# Mutating a nanobody against an Acinetobacter MafI family immunity protein

The nanobody covered a surface built from the target's N-terminal helix, some neighbouring strand residues and a loop mixing aromatic, hydrophobic and acidic side chains. That target was a MafI family immunity protein from Acinetobacter, possibly a single domain of it.

Target sequence: MNNILIESISIEKLKKLLNENSAHDLDIFEDVNSLVFKLDSISLETDLYEVLVYVCKIDVLSVNNLKIAYYKTIFDMDYNIIDDFFVTLMD

Starting nanobody: EVQLVESGGGLVQPGRSLTLSCAASGFTSRPNVMGWYRQAPGKQRELVAAIFGGNTVYADSVKGRFTISRDNAKNSIYLQMNSLRPEDTALYYCAAVQKYSLDDYWGQGTQVTVSS

All structures and binding effects described here came from a predictive model, not from experiments. Each round mutated the current lead, initially the starting nanobody. Residues are numbered sequentially along each chain, without an antibody numbering scheme.

## Round 1: V33Q+A59Y

V33→Q+A59→Y changed a CDR1 valine resting on target L5 and Y79 and a CDR2 alanine grazing target E12. The pair was predicted to impair binding severely, and no reliable complex emerged. A polar amide may have suited that hydrophobic spot poorly, although the bulky tyrosine could also have been responsible.

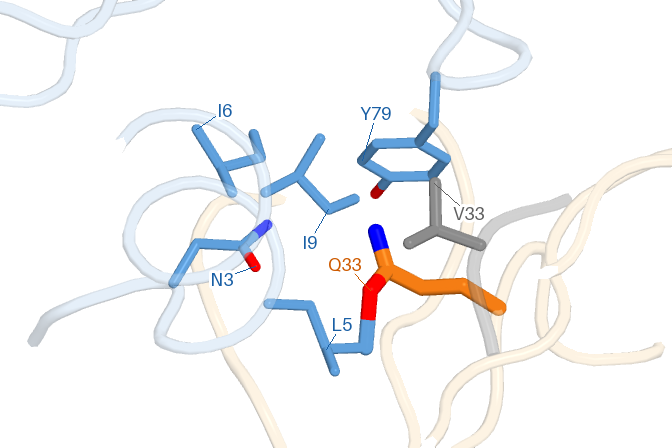
V33→Q near target L5, I6, I9 and Y79, with the old side chain gray, the new one orange and target residues blue. Only one of the repeated predictions is pictured each time, with dashes for its possible hydrogen bonds; the text counts only contacts that most of the models share.

## Round 2: G53→L+A95→V

G53 in CDR2 lay lightly against target D78, Y79 and N80, while A95 in CDR3 brushed target L5. Enlarging both was predicted to impair binding greatly. The nanobody's placement became uncertain, perhaps because one or both sites lacked room.

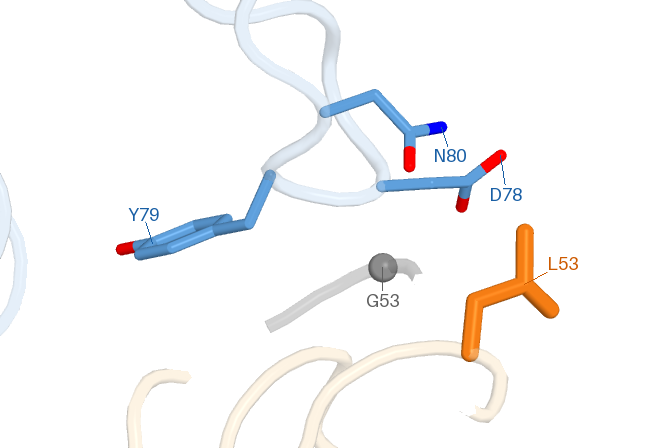
G53→L beside target D78, Y79 and N80.

## Round 3: G53→R+L102→N

The same glycine became arginine, and CDR3's L102, which leaned on target L44 and Y54, became asparagine. Predicted binding fell sharply. There was no trustworthy pose to inspect, but crowding at 53 and lost hydrophobic contact at 102 were both plausible causes.

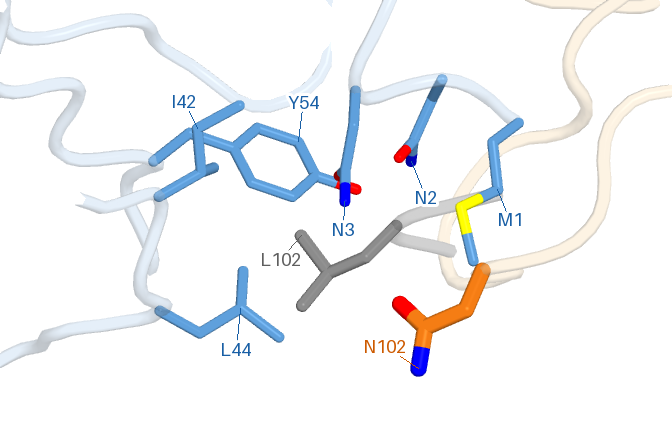
L102→N near target N3, I42, L44 and Y54.

## Round 4: V97→A+D104→E

In CDR3, V97 sat against target N3, L5 and Y79. D104 touched target N3 and I4 and hydrogen-bonded to the backbone of I4 and L5. Together the mutations were predicted to impair binding.

E104 preserved those bonds and added packing against target L5, whereas A97 only skimmed the valine's partners. This suggested that the smaller side chain at 97 was the liability.

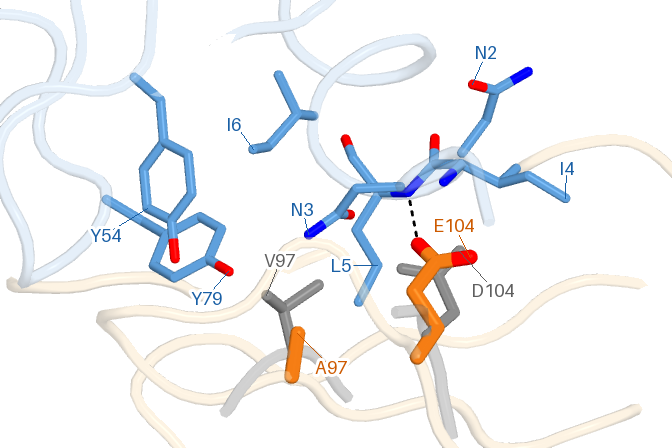
V97→A+D104→E with target N3, I4, L5 and Y79.

## Round 5: F52→L+V97→G

This round shrank CDR2's F52, which contacted target I9 and I81, and removed the V97 side chain from target N3, L5 and Y79. The prediction was for impaired binding, with no dependable pose. Glycine may have left a cavity or loosened CDR3, though its effect could not be separated from the leucine's.

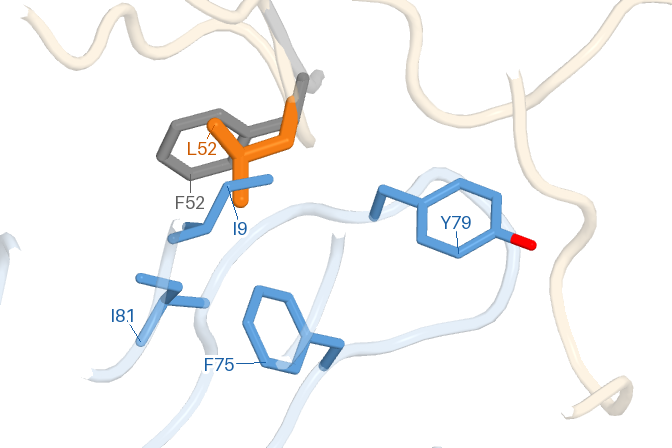
F52→L, overlaid on the earlier design's pose, near target I9, F75, Y79 and I81.

## Round 6: G53→M+L102→F

Methionine replaced the glycine beside the target's D78–N80 loop, and phenylalanine replaced the leucine on target L44 and Y54. This combination was predicted to impair binding badly. The complex could not be modelled confidently. Both newcomers were hydrophobic, so poor shape fit was a possible cause.

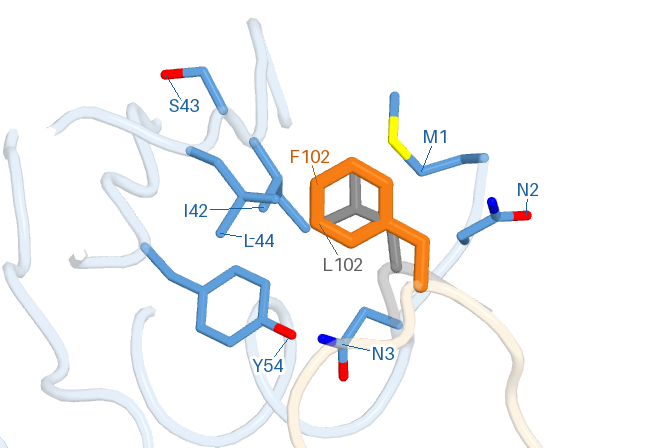
L102→F near target I42, L44 and Y54.

## Round 7: V33→L+D104→E

Each side chain grew by one carbon: V33 on target L5 and Y79, and D104 at the backbone of target I4 and L5. The pair was predicted to improve binding, and this variant became the current lead.

L33 kept the valine's partners and also reached target I6 and I9. E104 held the same contacts as aspartate, its carboxylate well suited to the exposed NH groups at the start of a helix. Elsewhere, binder N32 gained a hydrogen bond to the target D78 backbone, while binder K99 left target M77. Fuller packing at 33 was a likely contributor, but neither mutation was tested alone.

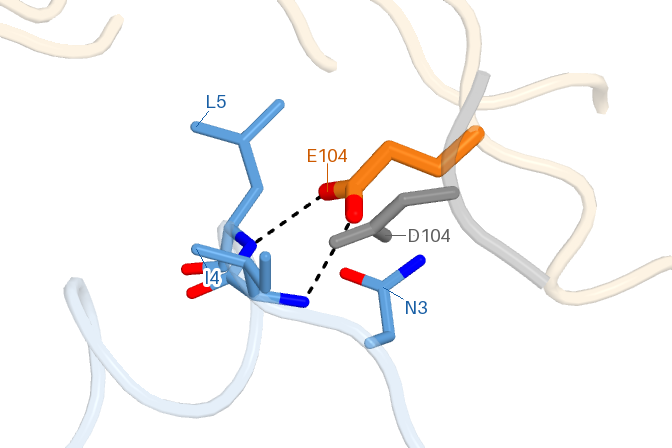
D104→E beside target N3, I4 and L5.

## Round 8: F52→A+V57→I

Within CDR2, F52 lay on target I9 and I81, and V57 now only grazed target I9, E12 and K13. Shrinking one while enlarging the other was predicted to improve binding, so both mutations were carried forward.

A52 still touched target I81, and I57 settled against target I9 and E12. Target I9 also gained binder L47 as a partner but lost L33. The backbones of binder G53 and G54 formed hydrogen bonds to target Y79 and N80, respectively. Removing the ring may have let CDR2 sit closer.

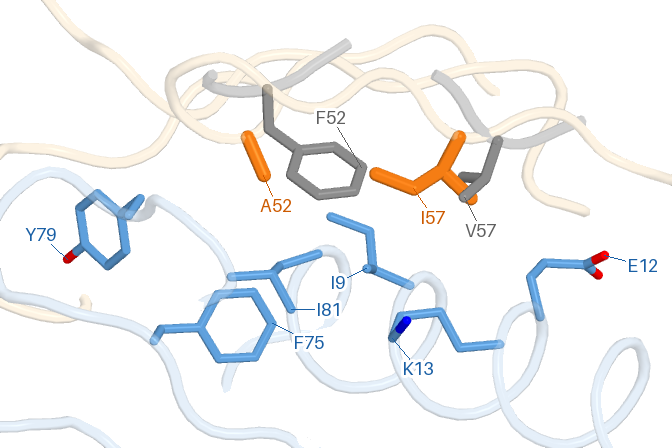
F52→A+V57→I with target I9, E12, Y79 and I81.

## Round 9: G53→E+L102→E

Glutamates replaced G53, now backbone-bonded to target Y79, and L102, which by then touched target M1, N3, I42 and Y54. Binding was predicted to be heavily impaired.

E53 lost that bond and lay against target D78, while E102 made only glancing contact with target M1 and N2. Putting two acids together and giving up hydrophobic packing probably both carried a cost.

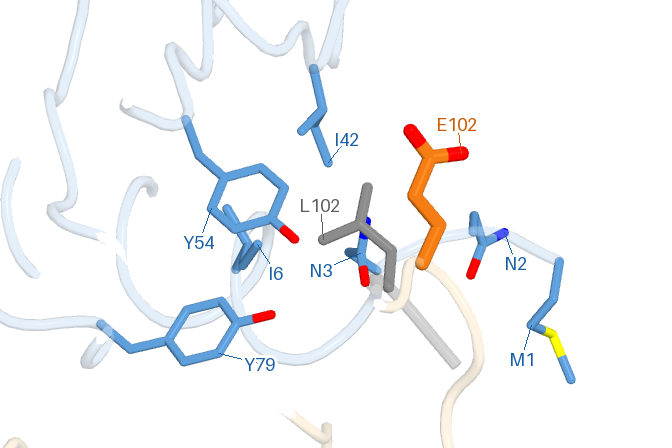
L102→E near target M1, N2, N3, I42 and Y54.

## Round 10: L33→V+K99→R

L33, on target L5, I6 and Y79, reverted to valine, and CDR3's K99, salt-bridged to target D78, became arginine. These mutations were predicted to impair binding strongly.

V33 kept the same partners and R99 kept the salt bridge, though not the packing on target D78, so local contacts explained little. The CDR2 backbone bonds to target Y79 and N80 disappeared, hinting at a wider shift.

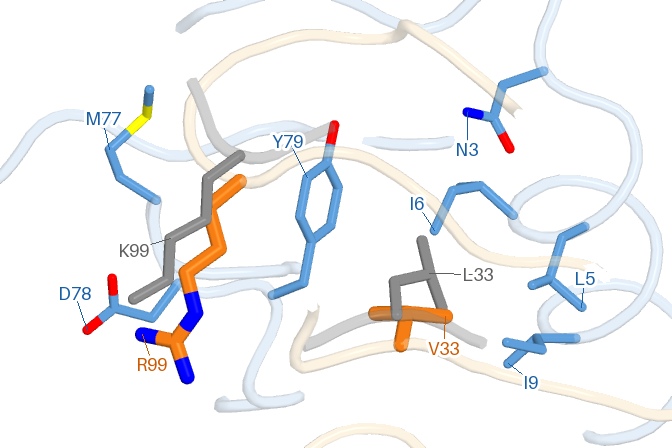
L33→V+K99→R with target L5, I6, D78 and Y79.

## Round 11: Q98→E+L102→Y

In CDR3, Q98 hydrogen-bonded through its backbone to target Y79, and L102 nestled among target M1, N3, I42 and Y54. The model predicted improved binding, making this variant the current lead.

Y102 hydrogen-bonded to the target M1 backbone and contacted target M1, N3, I6, Y54 and Y79. E98 scarcely met target Y79, but neighbouring K99 gained packing and a backbone hydrogen bond there. Tyrosine's combination of ring and hydroxyl seemed the likelier benefit, although E98 may have contributed.

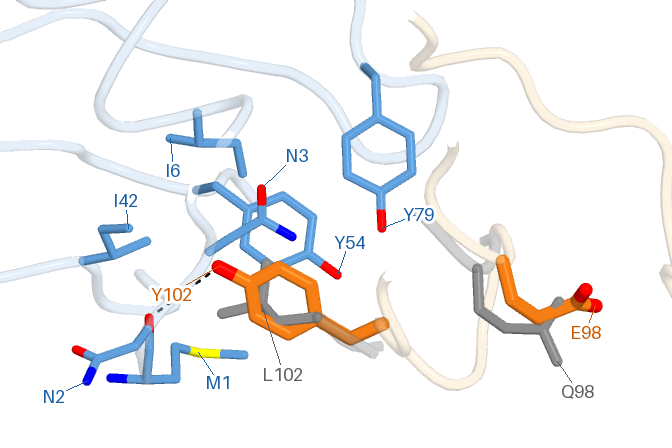
Q98→E+L102→Y with target M1, N3, I6, Y54 and Y79.

## Round 12: K99→L+E104→D

K99 engaged target D78 and Y79, while E104 capped the target helix at I4 and L5. Replacing them was predicted to impair binding markedly.

L99 still touched target D78 but lost the salt bridge and the Y79 contacts. D104 kept its bond to target I4 but not L5. Since aspartate had made both bonds in the starting design, the missing positive charge was perhaps the larger problem.

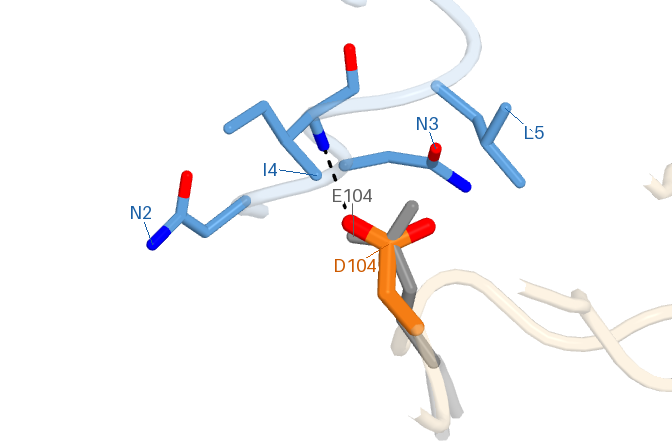
E104→D beside target N3, I4 and L5.

## Round 13: G53→D+Y102→R

Charged residues replaced G53, backbone-paired with target Y79, and Y102, which spanned target M1, N3, I6, Y54 and Y79. A large impairment of binding was predicted.

D53 bonded to target N80 instead, and binder G54 lost its own bond there. R102 lay on target I42 and Y54 and made a backbone bond to N3, without the M1 bond. Both loops appeared to have settled less favourably.

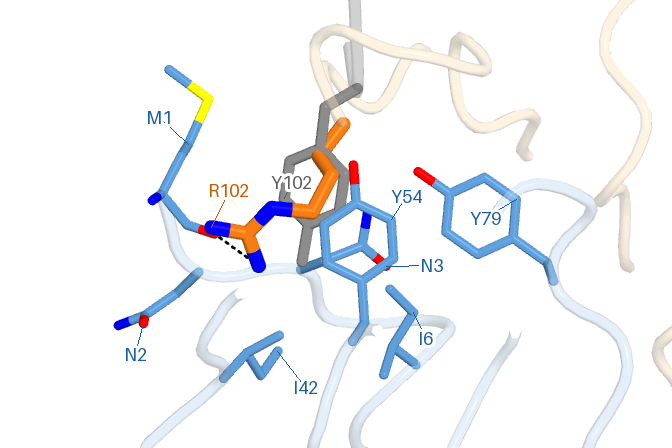
Y102→R near target M1, N3, I42 and Y54.

## Round 14: V97→P+Y102→F

V97, resting on target Y79, became proline, and Y102, bonded to target M1, lost its hydroxyl. The pair was predicted to impair binding substantially.

P97 still met target Y79, but F102 lacked the M1 bond and lay along target I42, S43, L44 and Y54. The hydroxyl may have held the ring in place, or proline may have distorted CDR3.

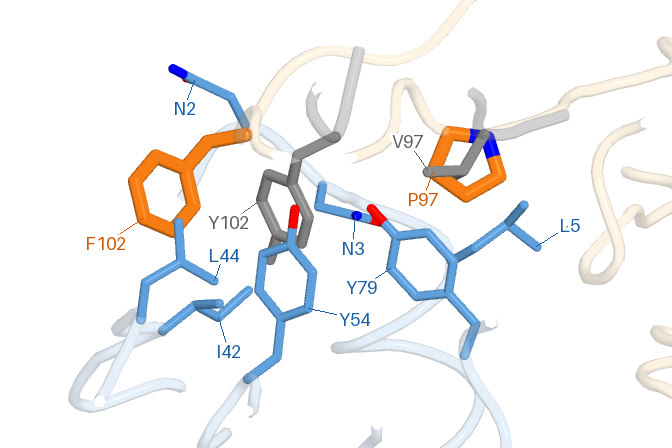
V97→P+Y102→F near target I42, L44, Y54 and Y79, with the old binder overlaid on the new pose.

## Round 15: L33→W+K99→H

Aromatic rings replaced L33, on target L5, I6 and Y79, and K99, on target D78 and Y79. Predicted binding deteriorated steeply, and no convincing arrangement was found. Tryptophan was possibly too large, and mostly neutral histidine would be a poor salt-bridge partner.

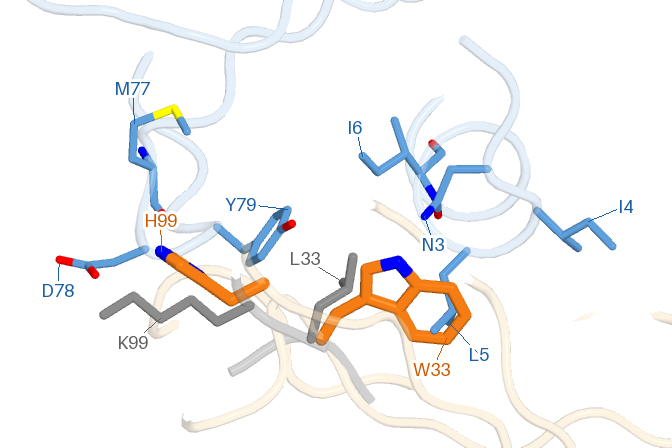
L33→W+K99→H, overlaid on the earlier design's pose, near target L5, I6, D78 and Y79.

## Round 16: L33→A+Y102→L

Smaller residues replaced L33 and Y102, which shared target I6 and Y79 as partners. This was predicted to impair binding severely.

A33 retained only target Y79. L102 contacted target M1, N3, I42, Y54 and Y79, but lacked the I6 contact and the M1 hydrogen bond. Thinner packing on the target helix probably contributed, as did the loss of CDR2 contacts with target I81.

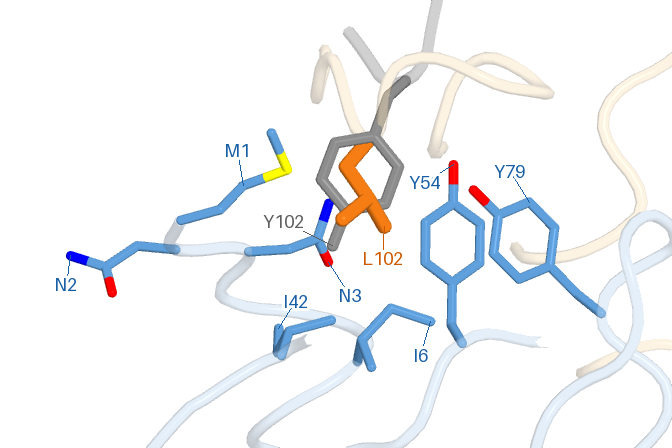
Y102→L near target M1, I6, I42, Y54 and Y79.

## The resulting design

The best design came from round 11 and carried V33→L+F52→A+V57→I+Q98→E+L102→Y+D104→E. It was predicted to bind far better than the starting nanobody, with a confidently modelled interface.

Final nanobody: EVQLVESGGGLVQPGRSLTLSCAASGFTSRPNLMGWYRQAPGKQRELVAAIAGGNTIYADSVKGRFTISRDNAKNSIYLQMNSLRPEDTALYYCAAVEKYSYDEYWGQGTQVTVSS

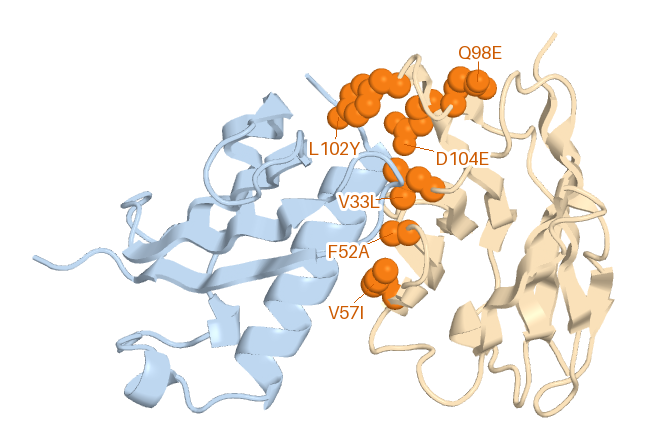
The final complex, with the target pale blue, the binder pale orange and side chains that differ from the start as orange spheres.

## What this target wants from a binder

Along the target helix, the predictions favoured medium-sized hydrophobic side chains: binder L33 on target L5 and I6, and binder I57 on target I9. Framework residues Y37, L47 and W106, never mutated, also covered this helix, and an acid at binder position 104 capped it.

At the target's D78–I81 loop, they favoured a compact CDR2, with alanine at 52 and glycine at 53 allowing backbone hydrogen bonds. In CDR3, the preferred residues were valine at 97 against target Y79, lysine at 99 opposite target D78, and tyrosine at 102 linking the target's N-terminus to its Y54 and Y79.

The predictions argued against larger residues at 53, polar, small or very bulky ones at 33, shrinking or rigidifying 97, replacing lysine at 99, and charge at 102. Because every mutation came with a partner, these single-position preferences remain inferences.